Student: A phenylalanine stands out on a loop at this site on shikimate kinase. How does the starting minibinder meet it?

The target is: MRVVFIHGPAASGKHTIGTLVAQELGIPLFHNHLAVDAALALFEFGSTGFRRMRAAIWSAAFEQAAASDRSFVFTFHPEASVDPALIDALAAAVRERGGEVVFVELLCSPAAVLQRLDQPSRHRFGKLTDPVLYRSIEDSGGFVFPPLPAPALRVDTEALTPEQSAAAIVAALR

The starting binder is: MTLPERILNTRLAILFYFDKVDDQTPIDARAARARGENPADAPPSPPMERHMRRIDELADRLAALQKEAQ

Here is the predicted structure of the unmutated complex.
Amino acid sequence: MRVVFIHGPAASGKHTIGTLVAQELGIPLFHNHLAVDAALALFEFGSTGFRRMRAAIWSAAFEQAAASDRSFVFTFHPEASVDPALIDALAAAVRERGGEVVFVELLCSPAAVLQRLDQPSRHRFGKLTDPVLYRSIEDSGGFVFPPLPAPALRVDTEALTPEQSAAAIVAALR
Amino acid sequence: MTLPERILNTRLAILFYFDKVDDQTPIDARAARARGENPADAPPSPPMERHMRRIDELADRLAALQKEAQ
Repeated sequence: MRVVFIHGPAASGKHTIGTLVAQELGIPLFHNHLAVDAALALFEFGSTGFRRMRAAIWSAAFEQAAASDRSFVFTFHPEASVDPALIDALAAAVRERGGEVVFVELLCSPAAVLQRLDQPSRHRFGKLTDPVLYRSIEDSGGFVFPPLPAPALRVDTEALTPEQSAAAIVAALR
Repeated sequence: MTLPERILNTRLAILFYFDKVDDQTPIDARAARARGENPADAPPSPPMERHMRRIDELADRLAALQKEAQ
């Protein structure tokens, strides 16, 4: 079995690309938003309870899927609420059960992220614009994250459409 | 949590809901077209409404936390 671990910054198209890859491979999409939603039912974002519950859900998903020979796509935005050691521990746990975690890095420059976040369709939503929020998180060190494990593929989302990006990922996995 | 940590966590929560809005936008557009509606004129879906409401609530919380930090 394989976990296709797609990671990238805001506005890199992680969910759209992840959905397309999952559809083409005939495997489920289990994204981090599922774990976050479950944890938010009980705990405030970033609290000790939230972080522990999210880590437990990630661990259950990766370990049980590997034990059951069930491949899936996972998507993640690297940010400060996640302990990087969790990712290494999950990759090791999957390997111990005869599986593999295949990392795919979505590339999007900070300038392109800010441009994509400042689209007119996003300006209709409330008191705080995405670019102001994104910069405030960046200035607070909220996106500081050590390098994830060496990716099998790096995808330039500034050069490729989501469909082209998904096709490249599927081709690299075949 | 310290006040700076609460501020950062609130910002990250708002980003999470903006990501949900971004993911929901094409879903709502496709559903509106399937009903024969113009996506620009269609009301937000129940999931989209929830995300927008959470962003507004969290934005108010962020403003209150930032004022407390002054």

Tutor: That is the target's F45, and the binder's first helix lays L12, A13 and F16 against it. The same helix reaches the target's L133, I137 and R122, while the second touches its F125. Every structure and binding verdict here comes from computation, with nothing measured. Each design edits the incumbent, the best binder so far.

Student: With L12I and V21T, is the predicted binder stronger or weaker?

Tutor: Neither, so the incumbent stays. Isoleucine at 12 keeps the target's F45 and E79 and trades S81 for I137, while T21 only grazes its R122. The pose shifts, and the exchanges seem to even out.

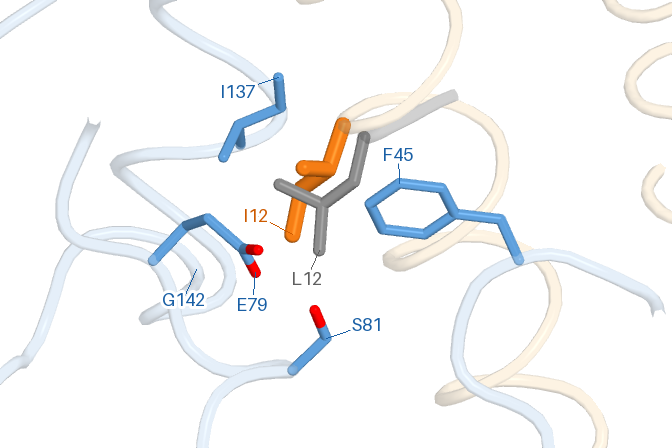
L12I beside the target's F45, E79, S81 and I137, with the old side chain gray, the new one orange and target residues blue. These views use one predicted model apiece and draw its polar contacts as dashes; some don't hold up in repeat predictions, and the text doesn't count them.

Student: Do F16W and D60Q hold the target more firmly?

Tutor: No, about as firmly in the model, and neither is kept. The larger ring at 16 retains the target's H33, V36 and F45, exchanging L40 for N32. Position 60 has no lasting contact either way.

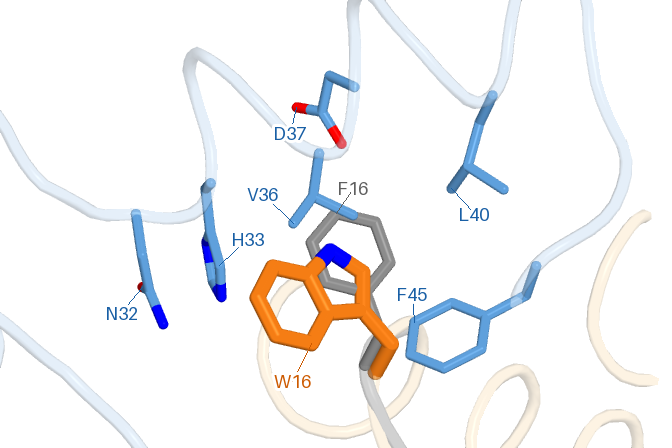
F16W among the target's N32, H33, V36, L40 and F45.

Student: D22F with M52L: good idea or bad for binding?

Tutor: Good; predicted affinity rises, making this the incumbent. Position 22 gives up a salt bridge with the target's R122 to lay a ring against its A11 and R116. L52 loses methionine's contact with the target's F125. The new packing plausibly outweighs the bridge, but the pose also shifts, and the binder's R6 pairs with the target's E44.

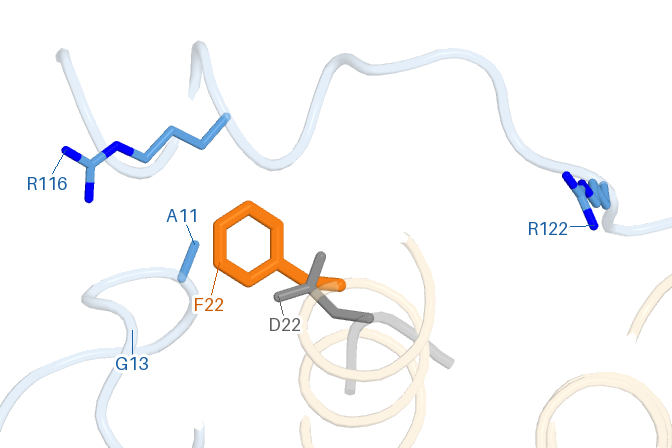
D22F near the target's A11, R116 and R122.

Student: Would N9K and F16W make a stronger or weaker binder?

Tutor: Weaker, by prediction, so both are dropped. K9 keeps the target's F45 and G46 and adds S81, and W16 spreads from its V36 to N32, H33 and F45. The binder's D56 loses a salt bridge to the target's R124. Since F16W was tolerated earlier, I suspect the lysine, though the background differs.

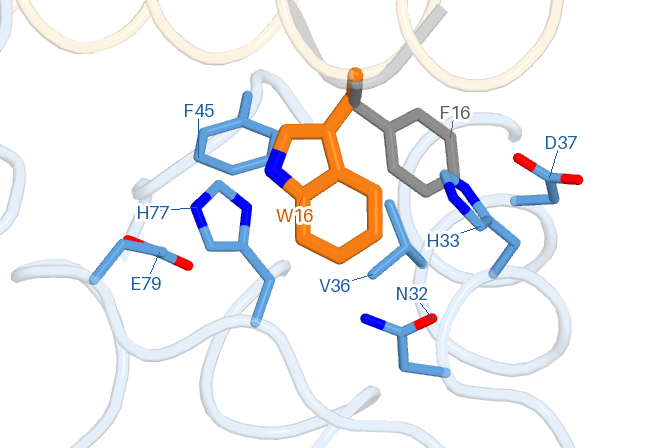
F16W with the target's N32, H33, V36 and F45.

Student: Is the grip firmer with F18L and F22D?

Tutor: No, the modelled grip loosens, and the incumbent stands. Leucine at 18 keeps the target's D130 but loses L133. Aspartate at 22 recovers the bridge to its R122 and abandons A11 and R116. That fits a preference for the ring at 22, although F18L may share the blame.

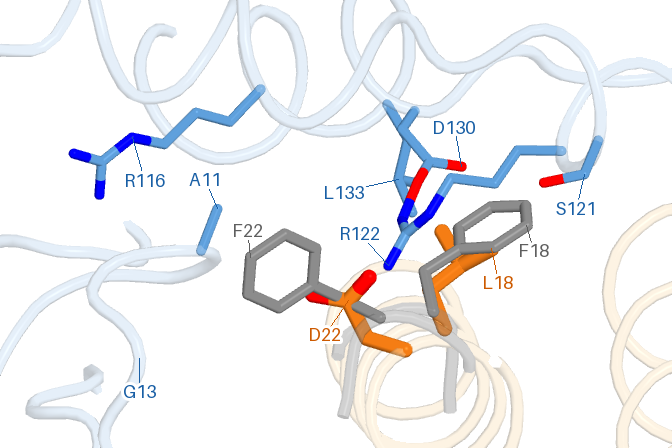
F18L and F22D with the target's A11, R116, R122, D130 and L133.

Student: Are N9W and F18H a good idea?

Tutor: Yes, computed affinity rises, and both are carried forward. Tryptophan keeps asparagine's contacts with the target's F45 and G46, and its broad ring extends to A80 and S81. H18 leaves the target's D130 and L133 to hydrogen-bond with T129. The binder's loop also gains backbone hydrogen bonds to the target's R124, so the credit cannot be divided.

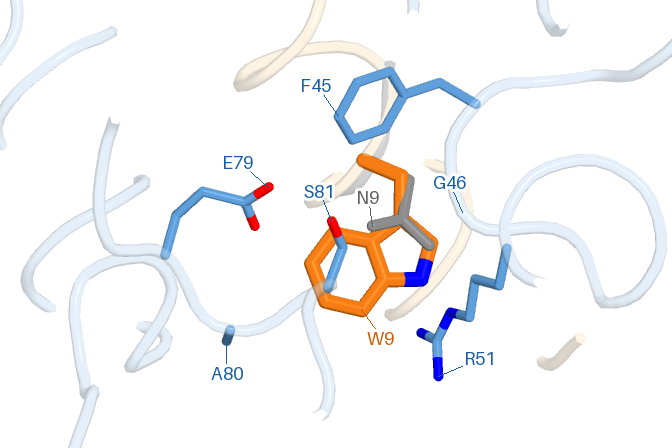
N9W against the target's F45, G46, A80 and S81.

Student: What about L12V and A13G, stronger or weaker?

Tutor: Weaker in the prediction, and neither stays. Valine at 12 no longer reaches the target's F143, and glycine at 13 scarcely meets its F45, which the binder's F16 loses too. Trimming these side chains probably leaves hydrophobic surface uncovered, and glycine can destabilize a helix.

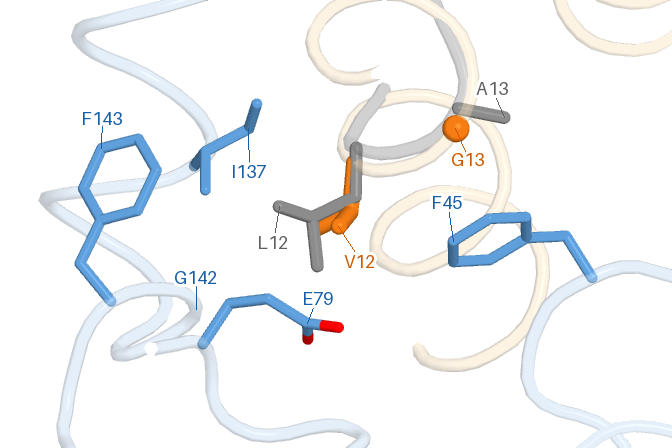
L12V and A13G near the target's F45, E79, I137 and F143.

Student: Do A13D and R30A tighten the hold?

Tutor: Yes, the hold is predicted to be firmer, and this becomes the incumbent. D13 rests against the target's F45 as alanine did, and position 30 makes no lasting contact before or after. The binder's Y17 even loses a hydrogen bond to the target's D37. The contacts do not explain this gain.

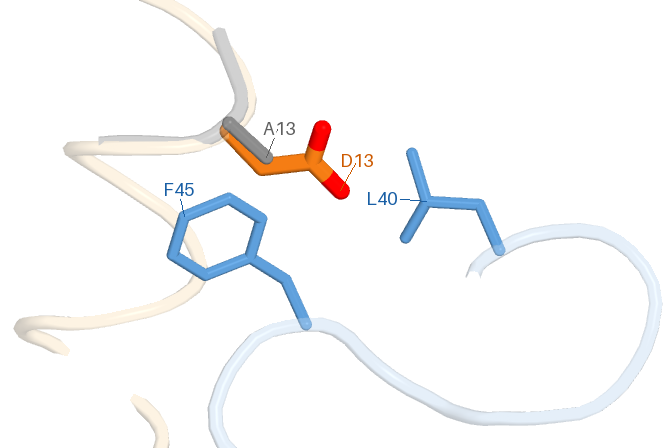
A13D beside the target's L40 and F45.

Student: L15M and M48Q: good or bad?

Tutor: Bad; expected binding drops, so they are discarded. Methionine at 15 meets the same target residues as leucine: A10, Y134, I137 and F143. Glutamine at 48 loses the target's F125, and the binder's P39 loses its backbone bond to R124. Uncovering that aromatic ring may be the cost, though the more flexible methionine at 15 could contribute.

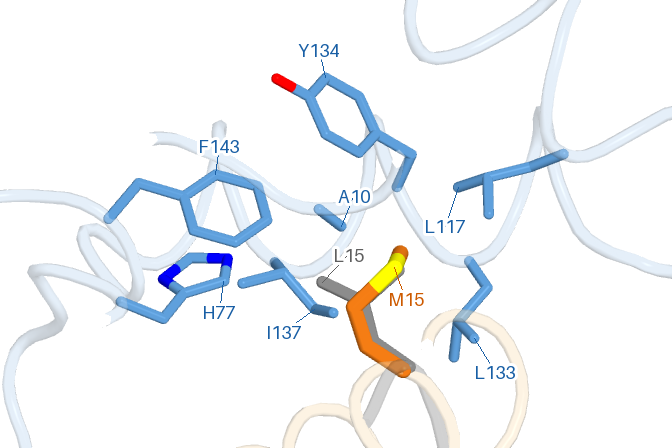
L15M among the target's A10, Y134, I137 and F143.

Student: Would you call the binder stronger or weaker with H18Y and R61H?

Tutor: Comparable, as modelled, so the incumbent remains. Tyrosine at 18 keeps the target's T129, adds L128 and L133, and hydrogen-bonds to the L128 backbone. H61 bonds to the target's E44, which arginine only brushed. The binder's D56 loses its salt bridge with the target's K127, perhaps cancelling those gains.

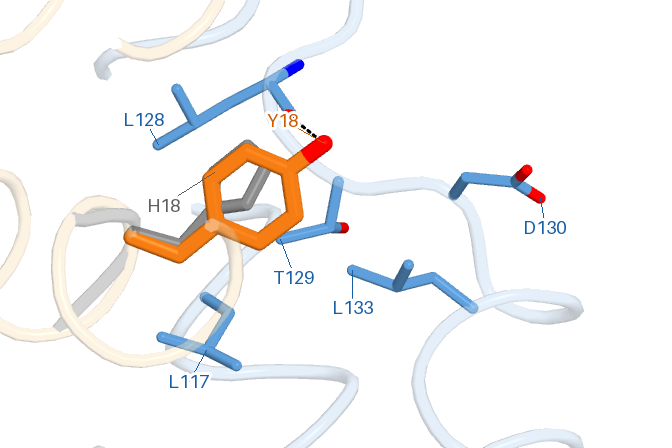
H18Y with the target's L128, T129 and L133.

Student: Is the target held more firmly after R11V and P39W?

Tutor: No, less firmly by the computation, and neither is adopted. Valine at 11 keeps the target's L133 and I137 but falls short of S136. W39 preserves the backbone bond to the target's R124 and adds packing there and on F125. Losing arginine's reach may matter, but a bulky replacement for proline could also disturb the binder's loop.

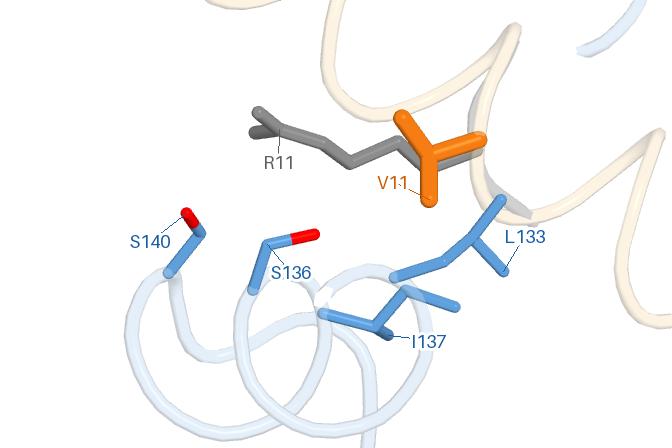
R11V near the target's L133, S136 and I137.

Student: Is V21H with L52F good for binding?

Tutor: No, predicted binding falls, and the incumbent holds. Position 21 moves from the target's R122 to L128, and position 52 from its F125 and K127 to H123 and L128. The binder's P39 and D56 lose their links to the target's R124 and K127. The bigger rings seem to unsettle this stretch.

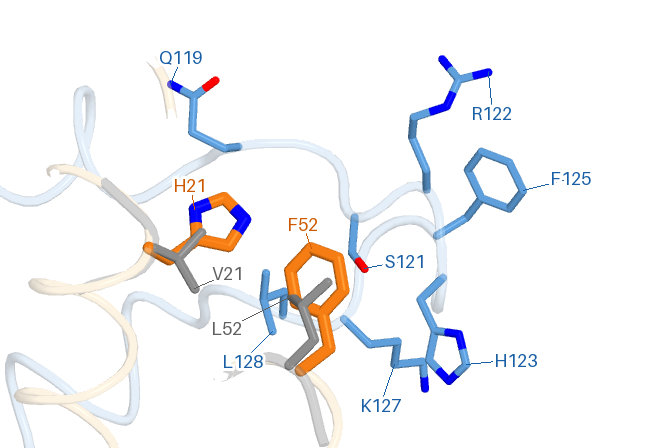
L52F and V21H with the target's R122, H123, F125, K127 and L128.

Student: Stronger or weaker with W9Y and R11V?

Tutor: The model says weaker, so both are left behind. The smaller ring at 9 loses the target's A80, valine again misses its S136, and the binder's L12 slips off the target's F45. Both designs containing R11V do worse, which casts suspicion on it, though it never appears alone.

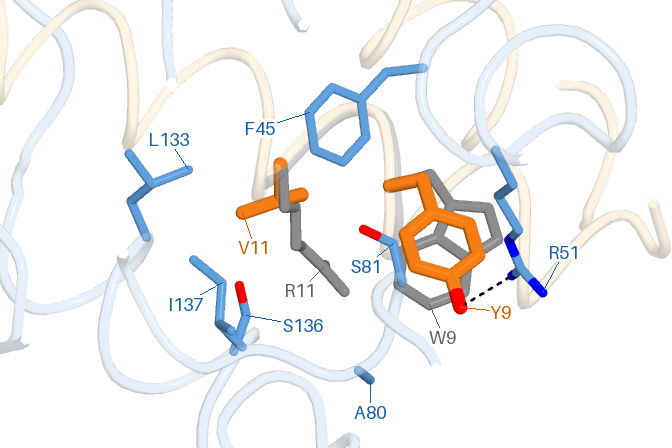
W9Y and R11V with the target's F45, A80, S81, S136 and I137.

Student: Do L15Q and D41R give a firmer hold?

Tutor: No, the predicted hold is far weaker, and they are rejected. Glutamine at 15 keeps only the target's I137, losing A10, Y134 and F143. Position 41 goes from grazing the target's R124 to no lasting contact. A polar amide in a hydrophobic pocket is the likeliest cause, though the new arginine might also be repelled by R124.

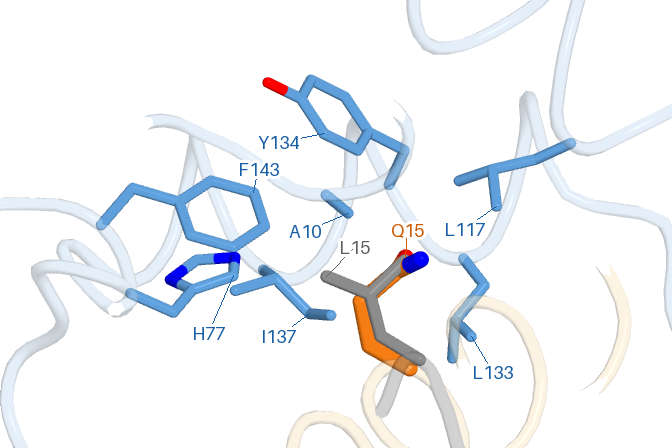
L15Q among the target's A10, Y134, I137 and F143.

Student: R6K and Y17A: good idea or bad?

Tutor: Neither, really. Computed binding holds steady, and the incumbent is unchanged. Lysine at 6 lacks arginine's salt bridge with the target's E44, and alanine at 17 gives up a faint touch on its L40. Apparently neither contact carries much weight.

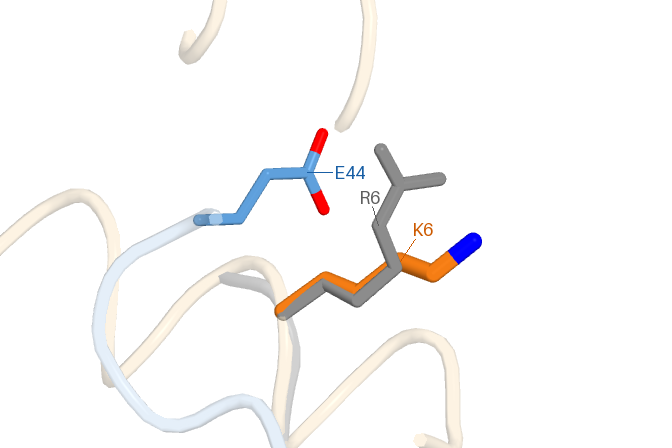
R6K near the target's E44.

Student: Would D19V and K20Y strengthen or weaken it?

Tutor: Weaken it, according to the prediction, so the charged pair stays. The binder's D19 forms a salt bridge with the target's K14 and a hydrogen bond to its A11 backbone; valine only leans on A10. Tyrosine at 20 keeps the target's H33 but loses lysine's bridge to D37. These matched charges appear to matter, at least together.

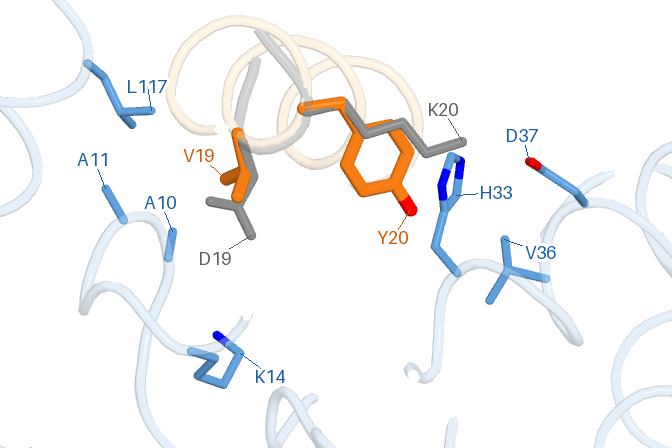
D19V and K20Y with the target's A10, A11, K14, H33 and D37.

Student: Do R11K and L12F bind the target more firmly?

Tutor: No, less firmly as modelled, and neither is retained. Lysine at 11 keeps arginine's neighbours and hydrogen-bonds to the target's S136. Phenylalanine at 12 adds its E79, G142 and F143 to F45 and I137. Yet the binder's L8 loses the target's S140 and G142, so the ring may be crowding it out.

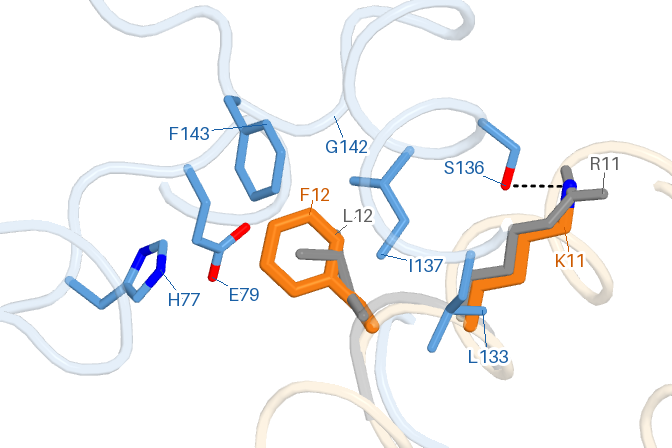
L12F and R11K with the target's E79, S136, I137, G142 and F143.

Student: And D13I with D23L, good or bad?

Tutor: Bad; predicted binding drops sharply, and the incumbent stays. Isoleucine at 13 adds the target's L40 to F45, and position 23 touches its H15 either way. Elsewhere, the binder's L8 and L15 lose the target's S140 and A10, and the binder's R6 loses its salt bridge. The edited residues' contacts don't explain so large a fall, though removing the acids may matter near the target's many basic residues.

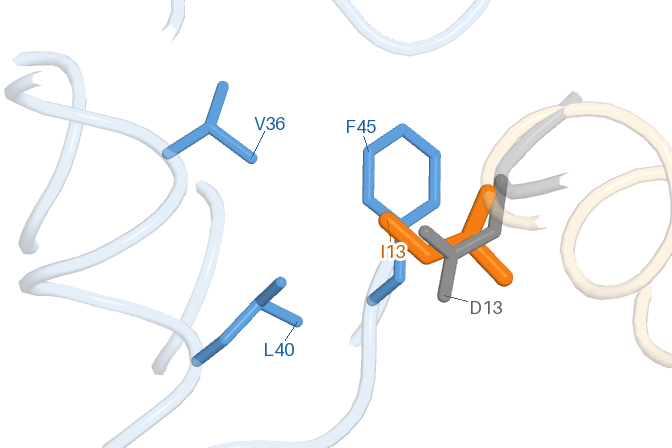
D13I beside the target's V36, L40 and F45.

Student: Which design is best overall?

Tutor: The one carrying D22F, M52L, N9W, F18H, A13D and R30A. It is predicted to bind far better than the start, with a confidently modelled interface.

Its sequence is: MTLPERILWTRLDILFYHDKVFDQTPIDAAAARARGENPADAPPSPPMERHLRRIDELADRLAALQKEAQ

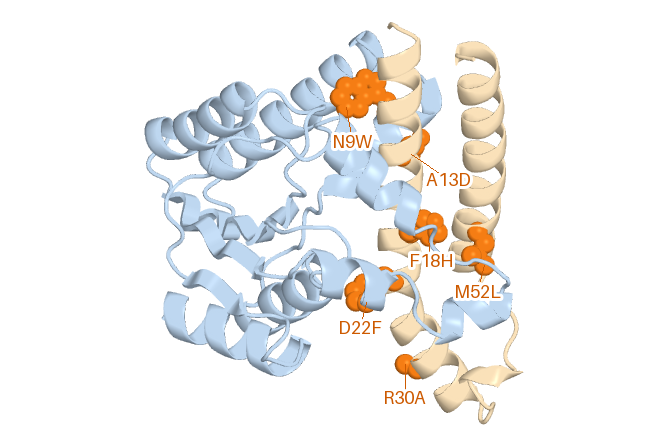
The whole final complex, with the target pale blue, the binder pale orange and side chains that differ from the start as orange spheres.

Student: So what does this target want from a binder?

Tutor: Bearing in mind that the edits come in pairs, the predictions favor a helix with well-fitted hydrophobic side chains. The binder's L15 fills the pocket of the target's A10, Y134, I137 and F143, and a medium-sized residue at 12 spans its F45 and I137. Tryptophan at binder position 9 and an aromatic at 16 flank F45, while phenylalanine at 22 covers the target's A11 and R116.

Around these, they favor the binder's D19 and K20 opposite the target's K14 and D37, a long arginine at 11, histidine or tyrosine at 18, and, for unclear reasons, aspartates at 13 and 23. The binder's M48 and L52 cover the target's F125, and its loop backbone holds the target's R124.

The predictions argue against polar residues at binder positions 15 and 48, shrinking 9, 11 or 12, bulky rings at 12, 21 or 52, and trading the helix's charges at 13, 19, 20 and 23 for hydrophobic groups. Extra contacts alone do not ensure better predicted binding.